User: How does this starting minibinder sit on its target, a flatworm sulfhydryl oxidase?

Target: MSGNARGDRSTRQEEEKNLYNPRSPSFCRACVDLSTYKKIKPESRTASPFFLDAKGCPLDKTSLGRATWALLHTMAAYYPITPTKEEMKSMESFINDFANFFPCKYCADDFKKNISIYPPDVRSREAFSGWMCLQHNLVNKKTGKPLFDCSRVMERWRYGWADKSCDLDFQDI

Starting design: MSDVDFSDFSEEELERLRGIVVDLKDGRISKEEFLAKSRSMPFDERRAFKEIYDFLREKRRRGDFDDSLDELLARQ

Predicted complex (target, then binder):
């Protein structure tokens, strides 16, 4: 799931310049300018939460898809067990708007089609997590990937695997 | 050095987690029961729980038996 973005290169250059100009309304005190970035050793750059790898390049479709599915599954795993009517409406709206703005046209169009066939089930955490797993498996089937066992979706995204491979070490007192 | 953000948790949630650690240390629950409670937590909560555990364990190892989280939370 990656997209092609078009931007006005002149406008982007001006916006980037303004991020580091203290008099600009767009000034970003938290941004790392190029001279500061060059002082950071390469191995330190992989520790930055802003970078997903050492280079910090834009994501390809595979990496964007993995990050996107991780976000969506995690949102479902932390969705209310018994959502209010407003929470259900808000989540349903979010899923539809997400489908409209995902920056890969083929991916976005495919997702829109899938959600029109199987609308979001936002009635509970369990229902929404199961629905998200269904949606992911529709994509896995089309791409020849193994299907995930949706009975384990809460192990994958909320609790960790039952086999203790996600356990934390509690040293004796 | 910790990546846990305790502001993601309410005061009530943090007090519940602290209580479980104290229950183990005071012998009100077994190690097996303690581990079962840990495994029932969502993983973000379990990471916060681990930090609370390590903090209180280290306090007691240095002779500080005040089970307050104030020092830990002030480090945020």
């Amino acid at each position: 799931m990656s997209g092609n973005a078009r931007g006005d290169r002149s406008t982007r250059q001006e916006e980037e310049k303004n991020l580091y100009n203290p008099r600009s309304p767009s000034f970003c005190r938290a941004c790392v300018d190029l001279s500061t970035y060059k002082k950071i050793k390469p191995e330190s750059r992989t520790a930055s939460p802003f970078f997903l790898d050492a280079k910090g390049c834009p994501l390809d479709k595979t990496s964007l898809g993995r990050a996107t599915w991780a976000l969506l599954h995690t949102m479902a795993a932390y969705y209310p067990i018994t959502p209010t009517k407003e929470e259900m409406k808000s989540m349903e709206s979010f899923i539809n708007d997400f489908a409209n703005f995902f920056p890969c046209k083929y991916c976005a169009d495919d997702f829109k089609k899938n959600i029109s066939i199987y609308p979001p089930d936002v009635r509970s955490r369990e229902a929404f997590s199961g629905w998200m797993c269904l949606q992911h498996n529709l994509v896995n089937k089309k791409t020849g990937k193994p299907l995930f066992d949706c009975s384990r979706v809460m192990e994958r995204w909320r609790y960790g695997w039952a086999d203790k491979s996600c356990d934390l070490d509690f040293q004796d007192i | 050095m910790s990546d846990v953000d305790f502001s993601d948790f309410s005061e009530e949630e943090l007090e519940r987690l602290r209580g479980i650690v104290v229950d183990l240390k005071d012998g009100r629950i077994s190690k097996e029961e303690f581990l079962a409670k840990s495994r029932s937590m969502p993983f973000d909560e379990r990471r916060a729980f681990k930090e609370i555990y390590d903090f209180l364990r280290e306090k007691r190892r240095r002779g500080d038996f005040d089970d307050s989280l104030d020092e830990l939370l002030a480090r945020q």

Reply: The structures are computer models, and every effect on binding is predicted from them, not measured. The binder mainly uses its second and third helices to hold the target's C-terminal tail. Binder residues Phe34, Ser38, Phe49, Lys50 and Tyr53 gather around target Phe170, while Pro42, in the loop between those helices, rests against target Tyr78, Arg158 and Tyr159.

User: What happens with Pro42→Ala and Tyr53→Thr in the binder?

Reply: The predicted effect is negative, so the start remains the incumbent. Tyr53 lies against target Phe170 and Gln171 and hydrogen-bonds to the latter's backbone. Threonine probably cannot reach as far, and alanine may loosen the loop, but the design has no reliable placement and either change could be responsible.

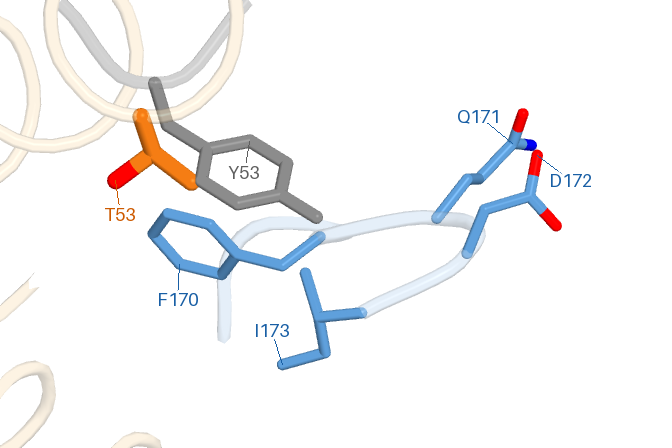
Tyr53→Thr near target Phe170 through Ile173, with the old side chain gray, the new one orange and target residues blue. The close-ups each come from a single predicted structure, whose polar contacts are dashed; only those that persist from model to model count as bonds in the text.

User: And Lys31→Arg with Leu35→Tyr?

Reply: This brings a predicted gain, and both changes carry forward. Arg31 keeps the lysine's salt bridge to target Asp172 and adds a hydrogen bond to the backbone of target Phe170. Leu35 only grazes Phe170, whereas Tyr35 presses against it and target Asp167, also bonding to the Phe170 backbone. Elsewhere, binder Phe43 gains a backbone hydrogen bond to target Tyr78, and binder Arg57 loses its bond to target Gln171. Pairing the tail's exposed backbone plausibly helps, though neither change can be credited alone.

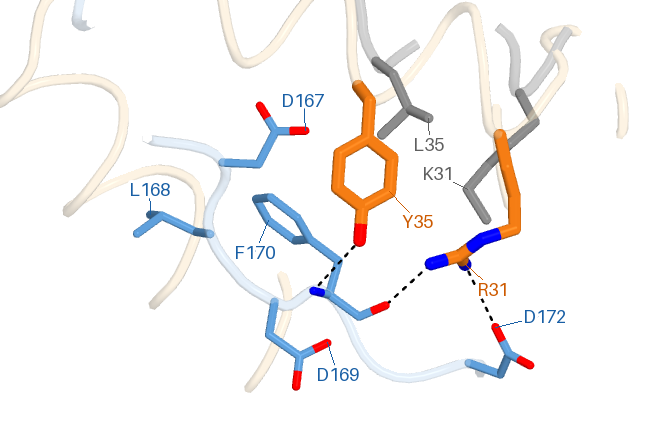
Lys31→Arg and Leu35→Tyr beside target Asp167, Phe170 and Asp172.

User: What about Tyr53→Val?

Reply: A large predicted loss follows, and the incumbent stays. The tyrosine spans target Phe170, Gln171 and Ile173. No dependable arrangement emerges with valine, which presumably lacks the reach to cover them and cannot form a side-chain hydrogen bond to Gln171.

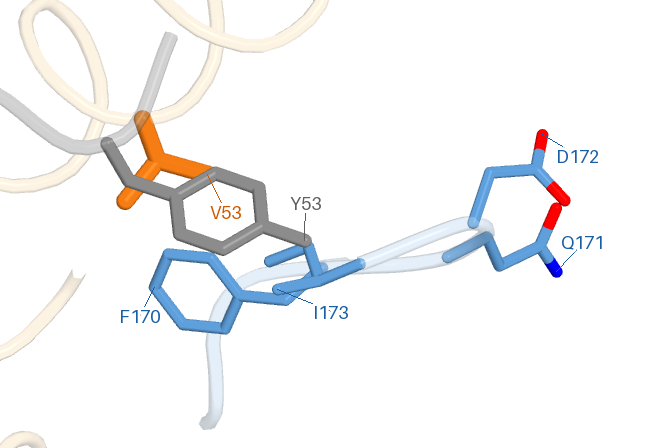
Tyr53→Val beside target Phe170, Gln171 and Ile173.

User: How does Arg46→Leu fare?

Reply: Its predicted effect is strongly negative. Arg46 lies along target Leu168 and hydrogen-bonds to the backbone of target Tyr159. Leucine could offer nonpolar contact, but its side chain has no donor. That explanation is an inference, since this design's position is uncertain.

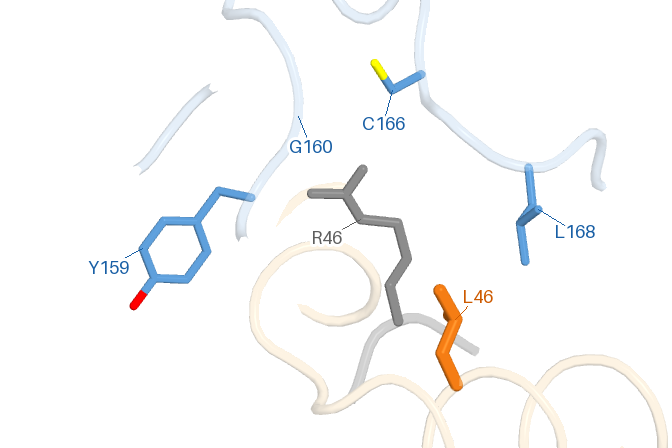
Arg46→Leu near target Tyr159, Cys166 and Leu168.

User: And Arg46→Gln?

Reply: This too is a large predicted loss, with no trustworthy placement. Glutamine can donate hydrogen bonds, but it is shorter and neutral, so the link to target Tyr159 may require arginine's length or charge. Arg46 stays.

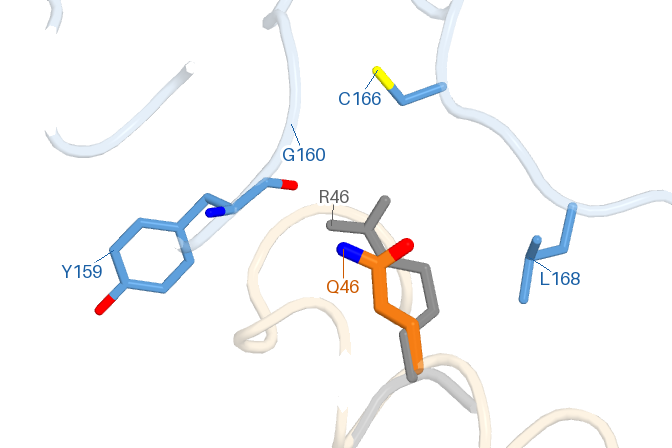
Arg46→Gln overlaid on the incumbent's pose, near target Tyr159 and Leu168.

User: What does Arg39→Tyr do?

Reply: It causes a large predicted loss and is dropped. Arg39 forms a salt bridge with target Asp167 while touching the like-charged target Lys164. Tyrosine's contacts are unresolved, but losing the bridge may cost more than relieving the repulsion saves.

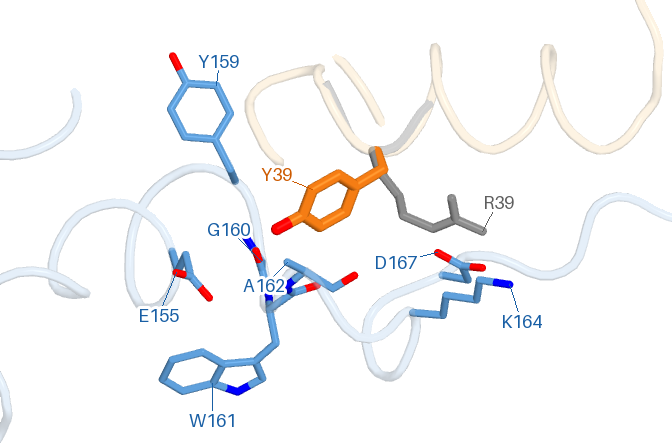
Arg39→Tyr overlaid on the incumbent's pose, near target Trp161, Lys164 and Asp167.

User: Suppose Pro42→Leu comes with Lys50→Val?

Reply: The predicted effect is sharply negative, and neither is kept. Lys50 runs across target Leu168 and Phe170 and hydrogen-bonds to the Asp169 backbone, a bond valine's side chain cannot make. Leucine may also fit poorly in proline's place by target Tyr78. The binding geometry is unsettled, and the effects cannot be separated.

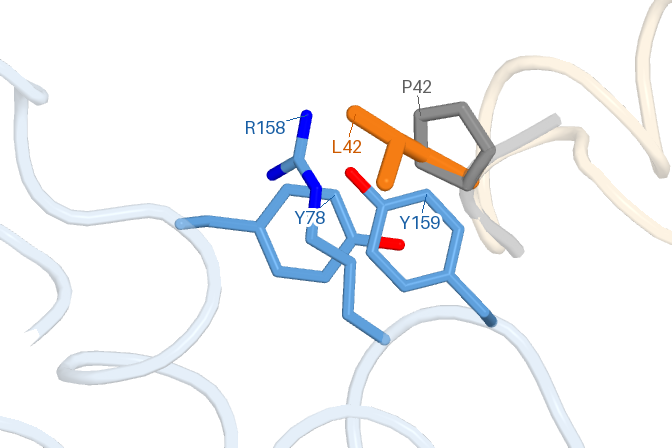
Pro42→Leu overlaid on the incumbent's pose, beside target Tyr78, Arg158 and Tyr159.

User: What about Arg39→Trp?

Reply: The incumbent stands, as the predicted loss is large. The design cannot be placed with confidence. Tryptophan offers a broad surface but no charge, again suggesting that a ring cannot replace the pairing with target Asp167.

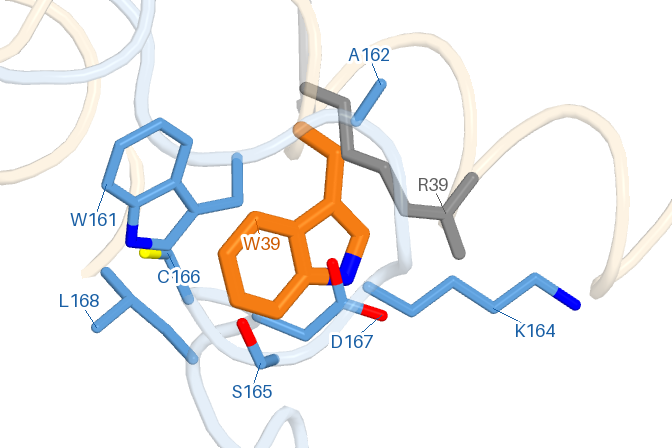
Arg39→Trp overlaid on the incumbent's pose, near target Trp161, Lys164 and Asp167.

User: And Phe34→Leu with Lys50→Glu?

Reply: Together they have a strongly negative predicted effect and are discarded. Leucine removes a ring that touches target Phe170. Glutamate gives up lysine's bond to target Asp169 and brings negative charge toward an acidic tail. Repulsion is plausible, but the new contacts are unknown and either change may contribute.

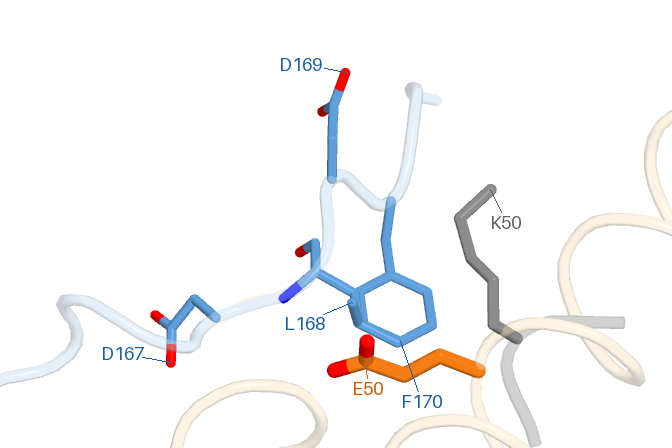
Lys50→Glu overlaid on the incumbent's pose, beside target Asp167 through Phe170.

User: How does Phe34→Met compare?

Reply: It yields a predicted gain and becomes the incumbent. Methionine touches target Phe170 as phenylalanine does, and binder Arg31 now also nestles against target Asp172. A flexible nonpolar chain may fit the target's ring more comfortably, though the contacts hardly explain the difference.

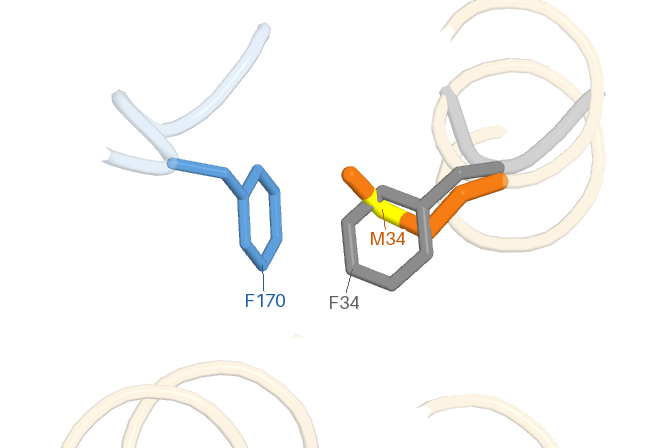
Phe34→Met beside target Phe170.

User: What follows from Asp44→Met?

Reply: The predicted effect is positive, so Met44 joins the incumbent. Both residues lean on target Tyr78 and hydrogen-bond to it through their backbone, while binder Arg47 newly meets target Leu168. Methionine probably suits the aromatic surface better than a carboxylate, which is costly to shield from water.

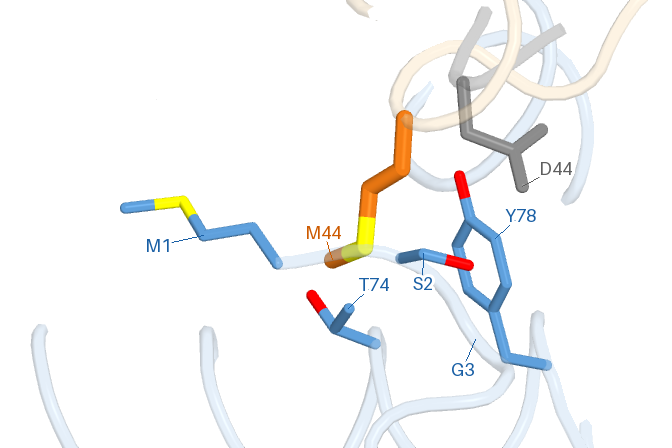
Asp44→Met near target Thr74, Tyr78 and Met1 through Gly3.

User: And Met34→Tyr with Lys50→Arg?

Reply: That pair gives a large predicted loss, leaving the incumbent in place. Tyrosine may crowd target Phe170 where methionine fits, or arginine, despite keeping the charge, may miss lysine's bond to target Asp169. With both changed and no convincing arrangement, the cause stays open.

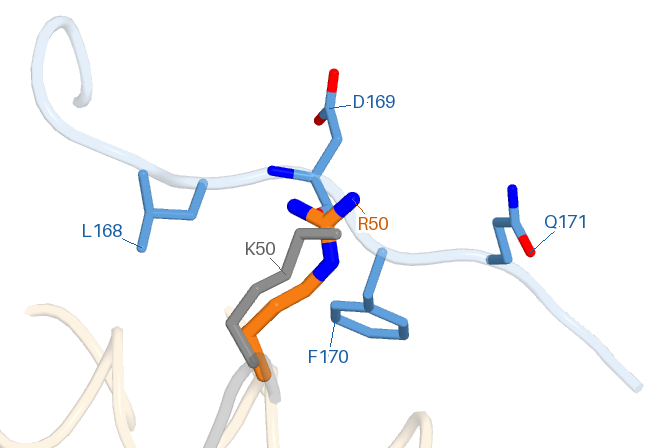
Lys50→Arg beside target Leu168 through Gln171.

User: What about Arg46→Val?

Reply: The predicted effect is heavily negative, and the design's placement is doubtful. Valine's short side chain cannot bond to target Tyr159 and is less suited to a helix. As with leucine and glutamine, the missing feature seems to be a long, charged donor.

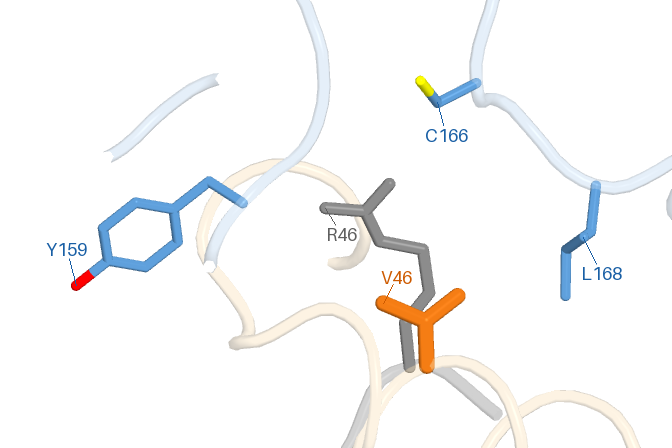
Arg46→Val near target Tyr159, Cys166 and Leu168.

User: How does Pro42→Ile fare?

Reply: It produces a large predicted loss, so proline stays. Isoleucine still touches target Tyr78 but loses Arg158 and Tyr159. Binder Met44 also loses its hydrogen bond to Tyr78, and binder Arg39 and Arg47 no longer pack against target Asp167 and Leu168, respectively. Proline's compact, rigid ring apparently positions this whole stretch.

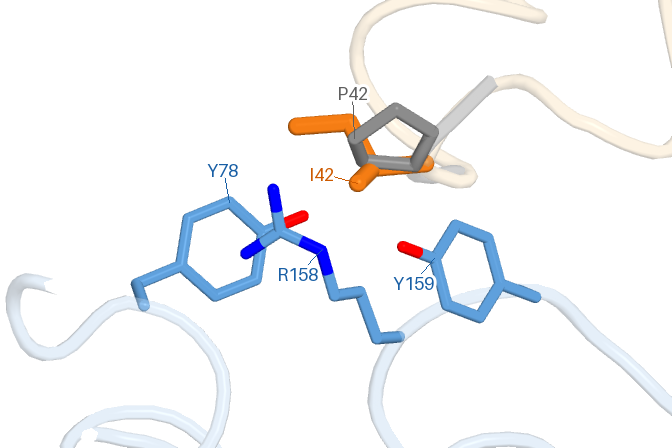
Pro42→Ile beside target Tyr78, Arg158 and Tyr159.

User: And Lys25→Thr with Arg39→Phe?

Reply: The predicted loss is large, and neither carries forward. Threonine may fall short of target Ile173, which Lys25 touches, and phenylalanine cannot form a salt bridge with target Asp167. The new interface is uncertain. The outcome matches the other aromatics at position 39, though threonine may share the blame.

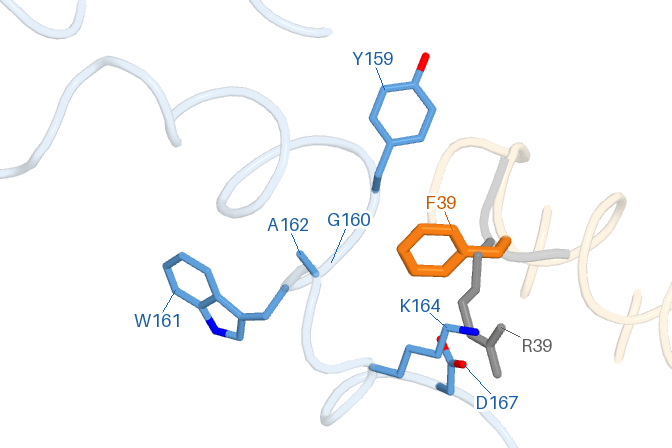
Arg39→Phe near target Trp161, Lys164 and Asp167.

User: Which design is best overall?

Reply: The one carrying Lys31→Arg, Phe34→Met, Leu35→Tyr and Asp44→Met. It shows a large predicted gain over the start and a confidently modelled interface.

Final design: MSDVDFSDFSEEELERLRGIVVDLKDGRISREEMYAKSRSMPFMERRAFKEIYDFLREKRRRGDFDDSLDELLARQ

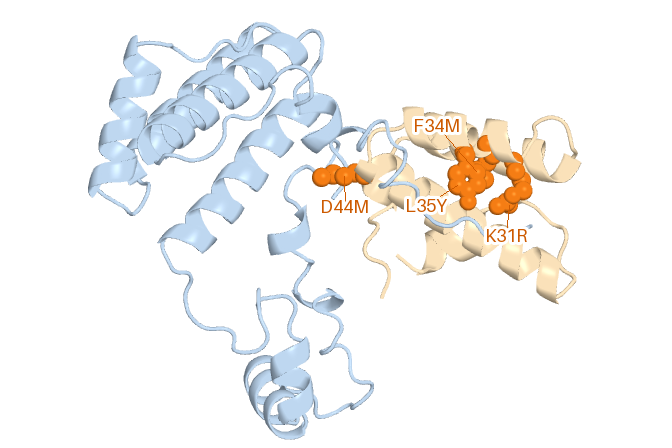
The final complex, with the target pale blue, the binder pale orange and side chains that differ from the start as orange spheres.

User: What does this target want from a binder?

Reply: The predictions favor enclosing target Phe170 while hydrogen-bonding to the tail's backbone. On the binder, that means flexible, nonpolar Met34, aromatic Tyr53, and Arg31 with Tyr35 as donors. They also favor positively charged Arg39 opposite target Asp167, long Arg46 reaching target Tyr159, and rigid Pro42 with nonpolar Met44 against target Tyr78.

They disfavor aromatics at binder position 39, isoleucine at 42, shorter neutral residues at 46 and small ones at 53. Keeping Lys50 also looks prudent, although its replacements appear only alongside other changes.